Mutations in a minibinder against the Bacillus chaperone IbpA

A phenylalanine stands out from one strand of IbpA, an aromatic ring on a surface otherwise rich in glutamate and aspartate. The target is an HSP20 family molecular chaperone from Bacillus, and a 73-residue minibinder is modelled over this ring. All structures and binding outcomes described here come from computation, and none has been measured.

Target sequence: MVHGKKEQLLKVDDIERWLENYFLDPLTSYLDEAAFRIDLFETAEEYIIEALLPAYRLQDIEIILETNNISIRVSKGSSEHNRKQRNIPFPFPVIEHEVTAAFHDEVLEVFIAKNKLCAGIIRKVLIVQ

Starting binder sequence: MRSEIEREFRAAFRQIKDLLRSQREEMERDGPDEDLEELVRALEELREAAKEFGFEFRLDSHIREIIRRVRRR

Folding the sequences together gives this model.
């Protein structure tokens, strides 16, 4: 596959466009109300996703990292009707980046390293408290 | 390691965002007022302080529209 150099050059422009399109998308505003709110922040080293999860506990939360997507899943009890999920798509293979998470004061923090890479396997992200 | 200061910036943003969202319907009906202008100013000051710390907030389209309406007054 011949995506290496070209993907990195397009990655800068695609990331800026992705950030704008994600937050301009009306579905995102609907999902904030229907499921749970997420916010996006950025530092020189990381993207930071915050999910507001009032009344959830650590064992209720699951983060799945896939090739170009992070899924945040929450559930209470055994009913499928109590399950909520947000999918955050990325214009780059986020699966190859270091991703860590913490849950504190009903806020889930997901940290995606911009420049620390790892083996790209589909995985659950450990959530520390 | 992430600092407690970064967490405080994010909490402050959440609080201002909640206040801005609570005033959305009134702003759309009656236009921006002085209270909304003060909230936008507080948001902008928080963003400037965060930028000096190396931290950026990514604003959604709703917040961007509120800012645009306030700046056009």
């Amino acid at each position: 596959m011949v995506h290496g150099k070209k993907e990195q050059l397009l990655k800068v422009d695609d990331i800026e466009r992705w950030l704008e399109n994600y937050f301009l998308d009306p579905l995102t505003s609907y999902l904030d109300e229907a499921a749970f709110r997420i916010d996006l922040f950025e530092t020189a080293e990381e993207y930071i996703i915050e999910a507001l999860l009032p009344a959830y506990r650590l064992q209720d939360i699951e983060i799945i990292l896939e090739t170009n997507n992070i899924s945040i899943r929450v559930s209470k009890g055994s009913s499928e009707h109590n399950r909520k999920q947000r999918n955050i798509p990325f214009p780059f293979p986020v699966i190859e980046h270091e991703v860590t998470a913490a849950f504190h004061d009903e806020v889930l923090e997901v940290f995606i390293a911009k420049n620390k890479l790892c083996a790209g396997i589909i995985r659950k992200v450990l959530i520390v408290q | 390691m992430r600092s407690e200061i970064e967490r405080e910036f994010r909490a402050a943003f959440r609080q201002i965002k909640d206040l801005l969202r609570s005033q959305r319907e009134e702003m759309e009906r009656d236009g921006p007022d002085e209270d909304l202008e003060e909230l936008v100013r507080a948001l902008e000051e928080l963003r400037e302080a965060a930028k000096e710390f190396g931290f950026e907030f990514r604003l959604d389209s709703h917040i961007r529209e509120i800012i645009r309406r306030v700046r056009r007054r």

The ring belongs to target F41. In the starting design, the binder's first helix lies across it and reaches toward target D39, E50 and E109, while a short binder strand pairs with the target backbone at L40 and E42. Each trial is compared with the baseline, the best design up to that point.

Trial 1. The mutation is E to R at position 56, in the binder's strand, and predicted affinity rises. The glutamate makes a backbone hydrogen bond with target E42, but holds a negative charge beside an acidic patch. Arginine preserves that bond and adds salt bridges to target E16 and E42. The likely benefit is that the side chain now complements the local charge. R56 is carried into the baseline.

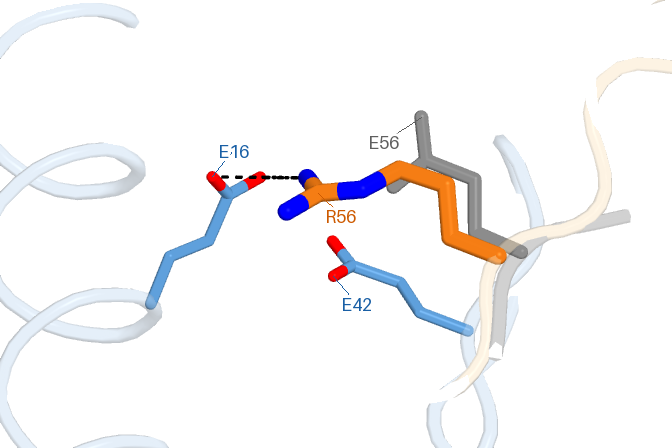
E to R at position 56 beside target E16 and E42, with the old side chain in gray, the new one in orange and target residues in blue. Each close-up shows one of several predicted models, with close polar atoms joined by dashes; the text follows the consensus of the predictions, so the two can differ.

Trial 2. Changing R to K at position 14, in the first helix, is predicted to impair binding severely. The baseline arginine forms a salt bridge with target E50 and rests against L52 and V107. Lysine keeps the bridge but loses the nonpolar contacts. Positive charge alone is evidently insufficient, and the reach and broad, flat end of arginine may be what suit this spot. The baseline keeps R14.

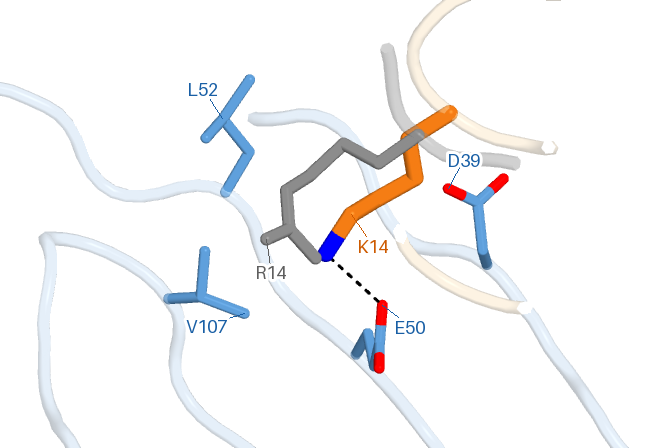
R to K at position 14, with target D39, E50, L52 and V107.

Trial 3. Three mutations are made together in the first helix: F to M at position 13, R to Y at position 14 and R to Y at position 21. Predicted affinity falls steeply. In the baseline, F13 lies against target F41, R14 bridges to E50 beside L52 and V107, and R21 sits near the like charge of target R37. The variant cannot be placed reliably on the target, so its contacts are unknown. This trial alone cannot divide the blame, and all three mutations are discarded.

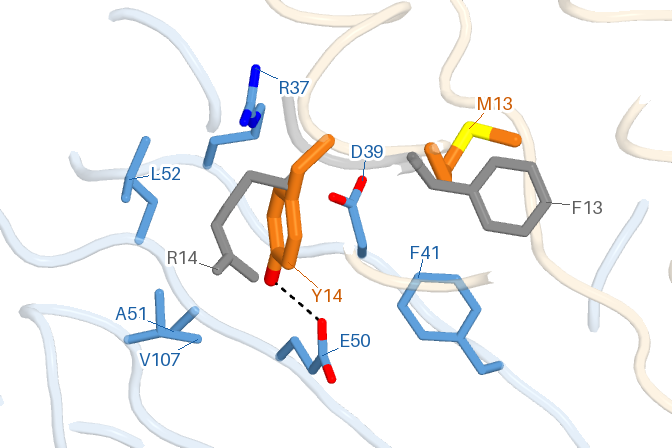
R to Y at position 14 and F to M at position 13, with target residues including R37, F41, E50, L52 and V107.

Trial 4. With R to A at position 7, early in the first helix, predicted affinity falls. Arginine forms a salt bridge with target E109, whereas the short alanine makes no lasting contact. Elsewhere, binder S61 gains a backbone hydrogen bond with target F23 and contact with L24, but these apparently do not make up for the lost charge pair. R7 stays.

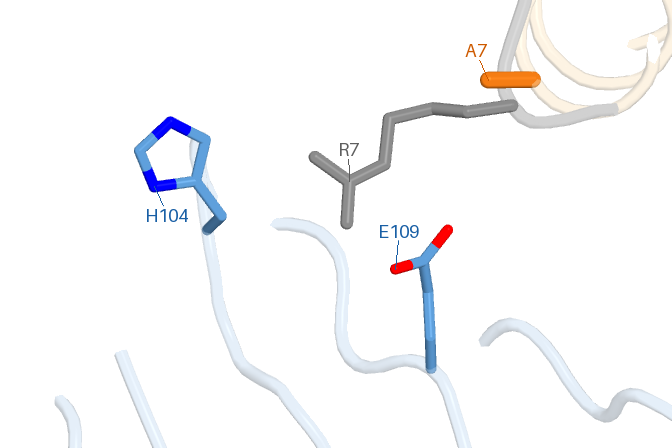
R to A at position 7, with target H104 and E109.

Trial 5. The mutation R to Q at position 14 is predicted to impair binding greatly. No dependable binding arrangement emerges for the variant. Glutamine can donate hydrogen bonds, but it is shorter than arginine and neutral, so it probably cannot reproduce the pairing with target E50 while also covering L52 and V107. The baseline is unchanged.

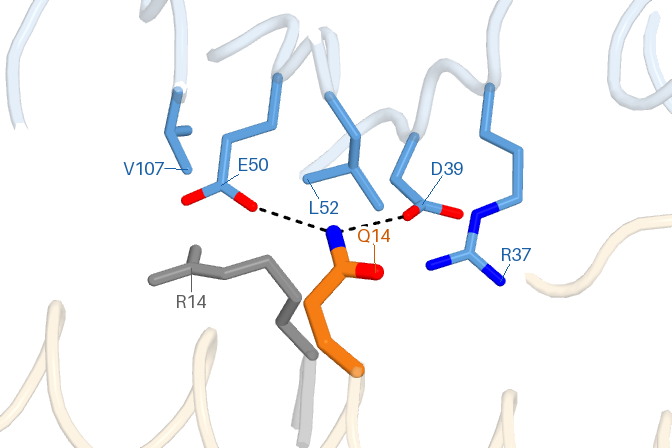
R to Q at position 14, with target R37, D39, E50, L52 and V107.

Trial 6. Here R to Y at position 14 is made alone, and predicted affinity drops sharply. The binder's placement is again uncertain. A rigid, neutral ring seems a poor substitute for a flexible side chain that pairs with target E50. This mutation is enough to produce a loss like that of trial 3, which leaves the effects at binder positions 13 and 21 unresolved. It is not retained.

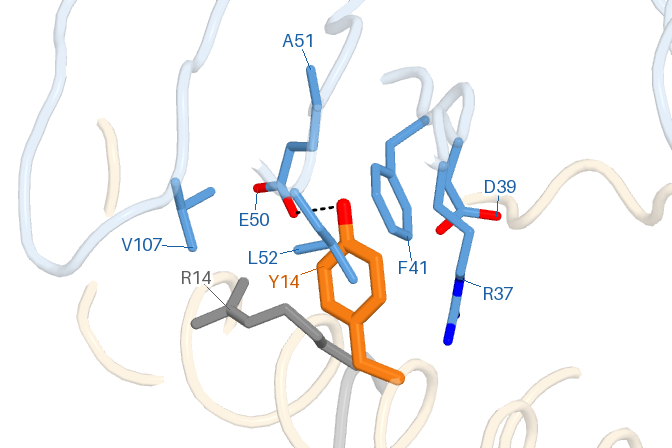
R to Y at position 14, with target residues including D39, F41, E50, L52 and V107.

Trial 7. Replacing R with F at position 2, in the binder's N-terminal loop, brings a large fall in predicted affinity. Arginine bridges to target E46 and leans against F111. Phenylalanine might seem a natural partner for that ring, yet it settles against nothing on the target. The charge pair may be what holds this end of the chain in place, and the baseline keeps it.

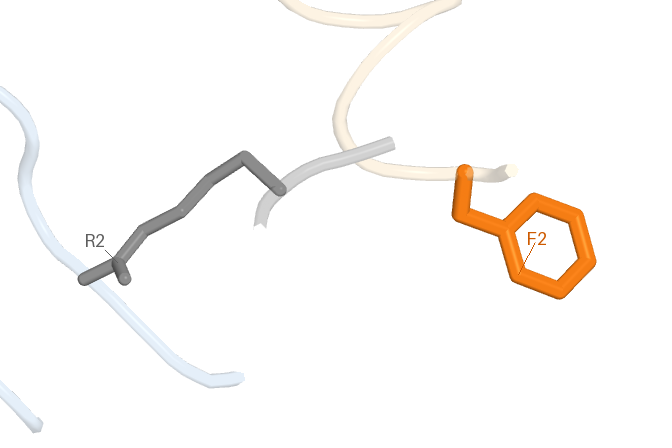
R to F at position 2, with the old binder laid onto the new pose and no target residue near enough to be drawn.

Trial 8. The mutation F to Y at position 55, in the loop before the binder's strand, is predicted to impair binding. Phenylalanine touches target F41 and T43. Tyrosine does the same and also reaches I48, while binder R21 gains a salt bridge to target D32. These added contacts do not explain the result, although a hydroxyl could be costly in so nonpolar a setting. The tyrosine is set aside.

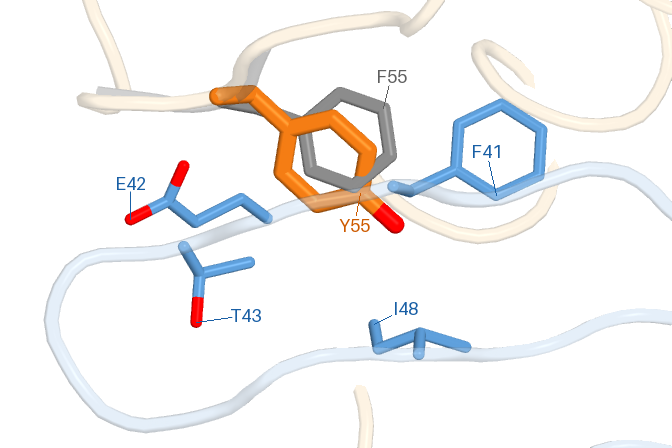
F to Y at position 55, with target F41, E42, T43 and I48.

Trial 9. For R to I at position 14, predicted affinity falls a long way. The model leaves the variant's position on the target in doubt. Isoleucine could in principle suit target L52 and V107, but it is short, branched and unable to pair with E50. Nonpolar character alone appears to be no more adequate than charge alone, and R14 remains.

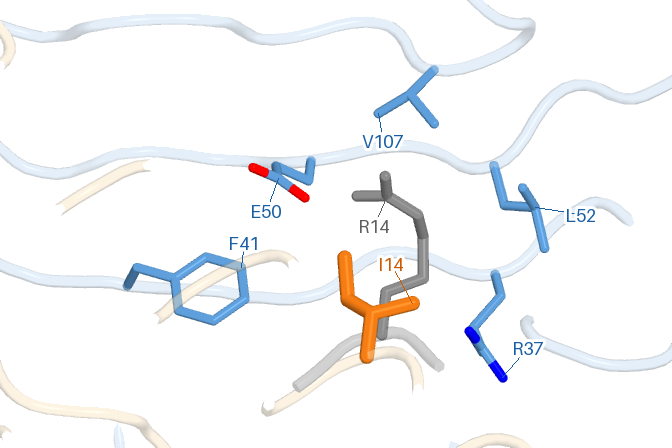
R to I at position 14, with target R37, F41, E50, L52 and V107.

Trial 10. The mutation R to T at position 10, in the first helix, is predicted to impair binding heavily. This arginine lies along target F41, I48 and E50 and forms salt bridges with E50 and E109. Threonine retains only contact with F41 and a hydrogen bond to E50. Binder R2 picks up target I48 and E109, while binder R14 loses V107. The site seems to need a long side chain that covers nonpolar surface and ends in a positive charge, so R10 is kept.

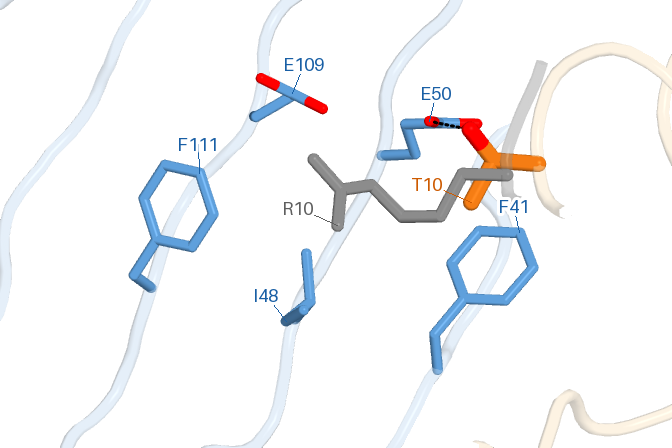
R to T at position 10, with target F41, I48, E50, E109 and F111.

Trial 11. With R to I at position 58, in the binder's strand, predicted affinity rises. Either side chain touches target E20 and L40, and the backbone hydrogen bond with L40 persists. Elsewhere, binder R14 loses contact with target V107 and binder R24 loses a salt bridge to target E33, so the contacts do not account for the gain. The arginine's starting bridges to target E16 and E42 are already absent in this baseline, and a branched, strand-favoring residue may simply fit better beside L40. I58 joins R56 in the baseline.

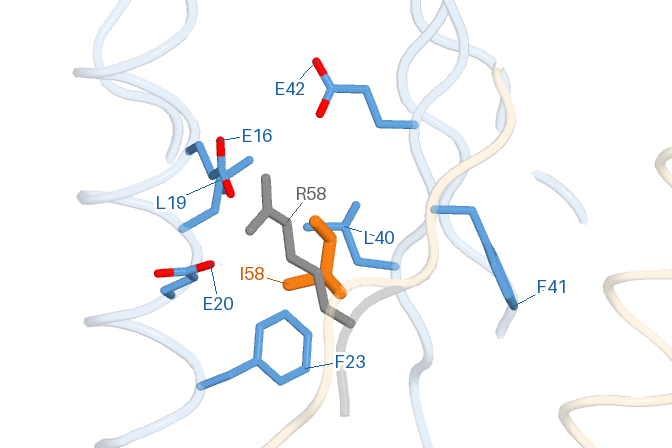
R to I at position 58, with target residues including L19, E20, F23 and L40.

Trial 12. Changing R to M at position 47, in the second helix, leaves predicted affinity about level. Neither residue has a persistent contact with the target, which probably explains the indifference. Binder E6 is no longer close to the like charge of target E46, without evident benefit. The baseline retains R47.

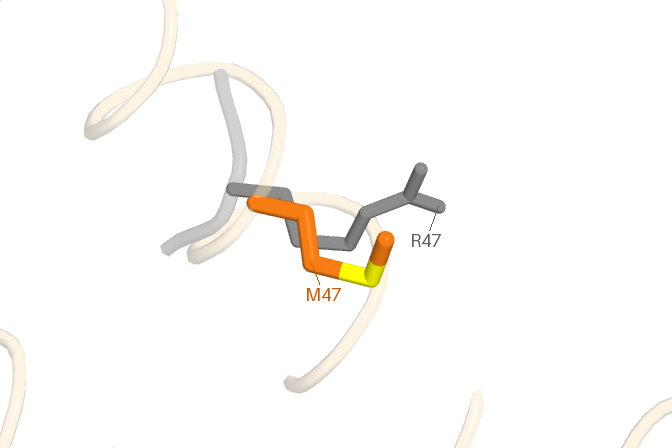
R to M at position 47, with no target residue near enough to be drawn.

Trial 13. The mutation is R to E at position 2, and predicted affinity falls. In this baseline the arginine bridges to target E46, hydrogen-bonds to T100 and touches F111. Glutamate keeps none of these, and a new salt bridge from binder R56 to target E20 does not compensate. As with phenylalanine, the probable cause is the loss of a positive partner for E46. The mutation is dropped.

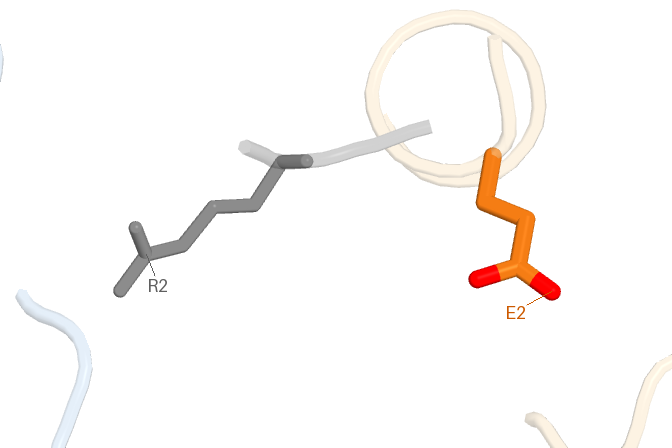
R to E at position 2, with the old binder laid onto the new pose and no target residue close enough to show.

Trial 14. The mutation D to S at position 18, in the first helix, is predicted to improve binding. Aspartate forms a salt bridge with target R37, which serine replaces with a hydrogen bond. Binder R14 gains a hydrogen bond involving the backbone at R37 and recovers V107, binder R21 bridges to target D32, and binder E6 is no longer near target E46. A small neutral residue may let the helix settle better, while also removing a negative charge from a binder facing an acidic surface. S18 is carried forward.

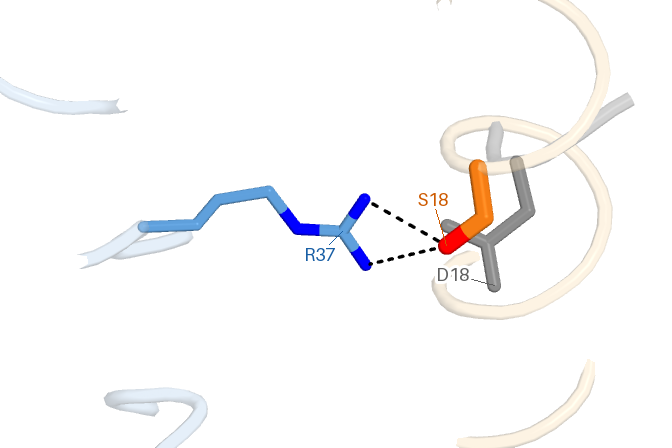
D to S at position 18, with target R37.

Trial 15. When R is changed to I at position 56, predicted affinity falls. The backbone hydrogen bond with target E42 survives, but the salt bridge to that residue becomes simple side-chain contact. Binder I58, S61 and R64 gain contacts with target L19, F23 and E20 respectively, while binder R14 loses L52. Together with trial 1, this suggests that position 56 benefits from a positive charge, beyond merely lacking a negative one. R56 stays.

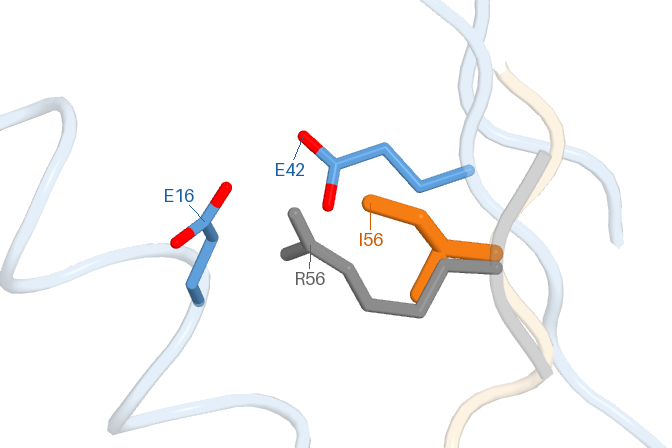
R to I at position 56, with target E16 and E42.

Trial 16. The mutation S to Q at position 61, in the third helix, makes no appreciable difference to predicted affinity. Both residues form a backbone hydrogen bond with target F23 and touch L24, and glutamine also reaches P26. The hydrogen bond needs no particular side chain, and the extra contact seems to add little. The baseline keeps S61.

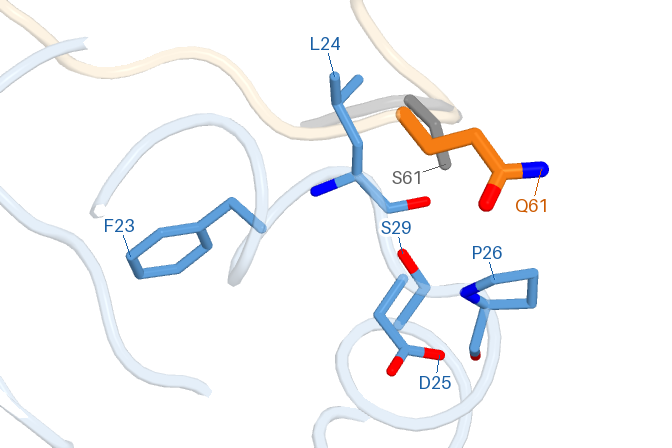
S to Q at position 61, with target F23, L24, D25, P26 and S29.

Trial 17. Exchanging R for E at position 14 is predicted to impair binding profoundly. The baseline arginine engages target R37, E50, L52 and V107, whereas the variant has no trustworthy placement. Glutamate would put a negative charge next to E50. Since even lysine causes a large predicted loss, the requirement probably includes arginine's shape as well as its charge. R14 is retained.

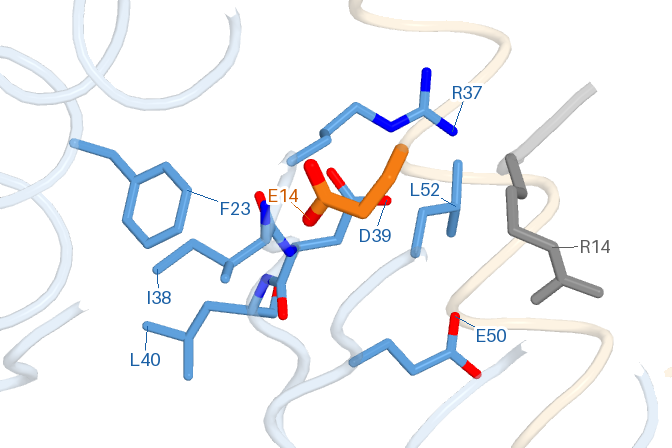
R to E at position 14, with the variant laid onto the earlier design's pose and target residues including R37, D39, E50 and L52.

Trial 18. This trial combines R to M at position 2, E to A at position 6 and I to V at position 58, and predicted affinity falls. Methionine loses the arginine's contacts with target E46, T100 and F111. In the first helix, E6 only grazes target T43, and alanine makes no regular contact. Valine preserves the isoleucine's contacts with target E20, F23 and L40, including the backbone bond. Binder R14 also loses target L52, and binder R21 loses contact with target R37. Trials 7 and 13 make position 2 a plausible cause, but the effects are not separated, and none of the mutations is kept.

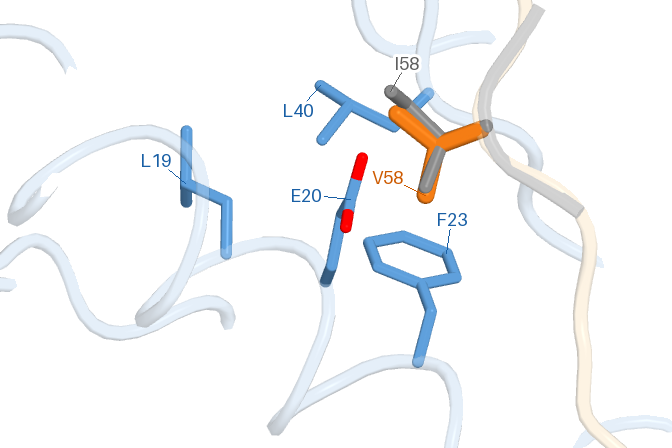
I to V at position 58, with target L19, E20, F23 and L40.

Trial 19. The combination of F to L at position 55, F to I at position 57 and S to Q at position 61 is predicted to improve binding. L55 in the loop and I57 in the strand both remain against target F41, although L55 gives up T43. Q61 keeps the backbone bond with target F23 and contact with L24. Binder R7 gains a hydrogen bond to target H104, binder R56 lies against E42, and binder R64 bridges to E20, while binder R2 loses T100 and binder R14 loses L52. Smaller aliphatic side chains may let the strand seat more comfortably. Q61 alone has little predicted effect, which points toward positions 55 and 57, but neither is isolated and the three may cooperate. All enter the baseline.

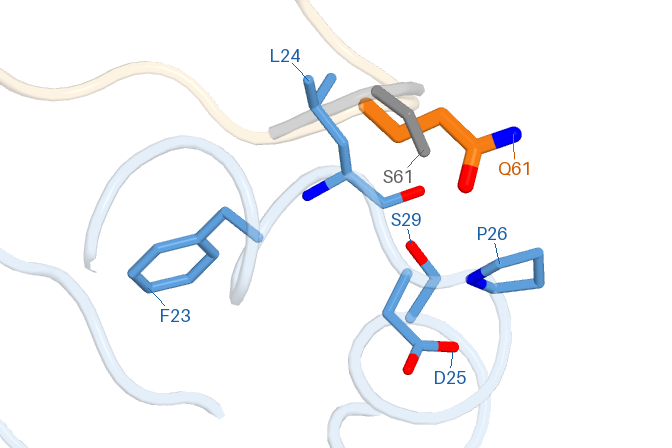
S to Q at position 61, shown with target F23, L24, D25, P26 and S29.

The design from trial 19 is the best overall, with a predicted affinity far above that of the start and a confidently modelled interface. It carries S18, L55, R56, I57, I58 and Q61.

Final binder sequence: MRSEIEREFRAAFRQIKSLLRSQREEMERDGPDEDLEELVRALEELREAAKEFGLRIILDQHIREIIRRVRRR

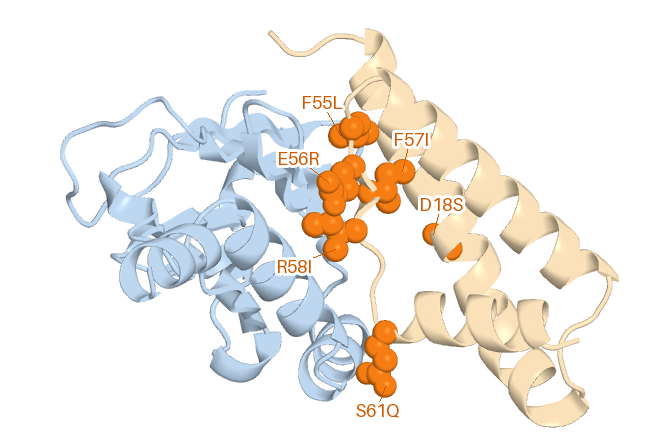
The whole final complex, with the target in pale blue, the binder in pale orange and side chains that differ from the start as orange spheres.

Against this target, the predictions favor a binder that surrounds F41 with nonpolar surface and meets the nearby acids with arginines. Binder R10 and R14 appear central, both pairing with target E50 and covering adjacent nonpolar residues, and every replacement tried at position 14 brings a large predicted loss. Arginine is also favored at binder position 2 for target E46, at 7 for E109 and at 56 for E42 and E16.

Along the paired strand, the predictions favor intact backbone bonds to target L40 and E42, with isoleucine at binder position 58. Binder positions 13, 55 and 57 supply nonpolar contact to target F41, with leucine at 55 and isoleucine at 57 supported only in combination. Serine is preferred to aspartate at position 18, while positions 47 and 61 tolerate the substitutions tried. The changes to avoid, on these predictions, are replacing the anchoring arginines, even with lysine at 14, placing acidic side chains opposite the target's glutamates, and putting tyrosine at position 55.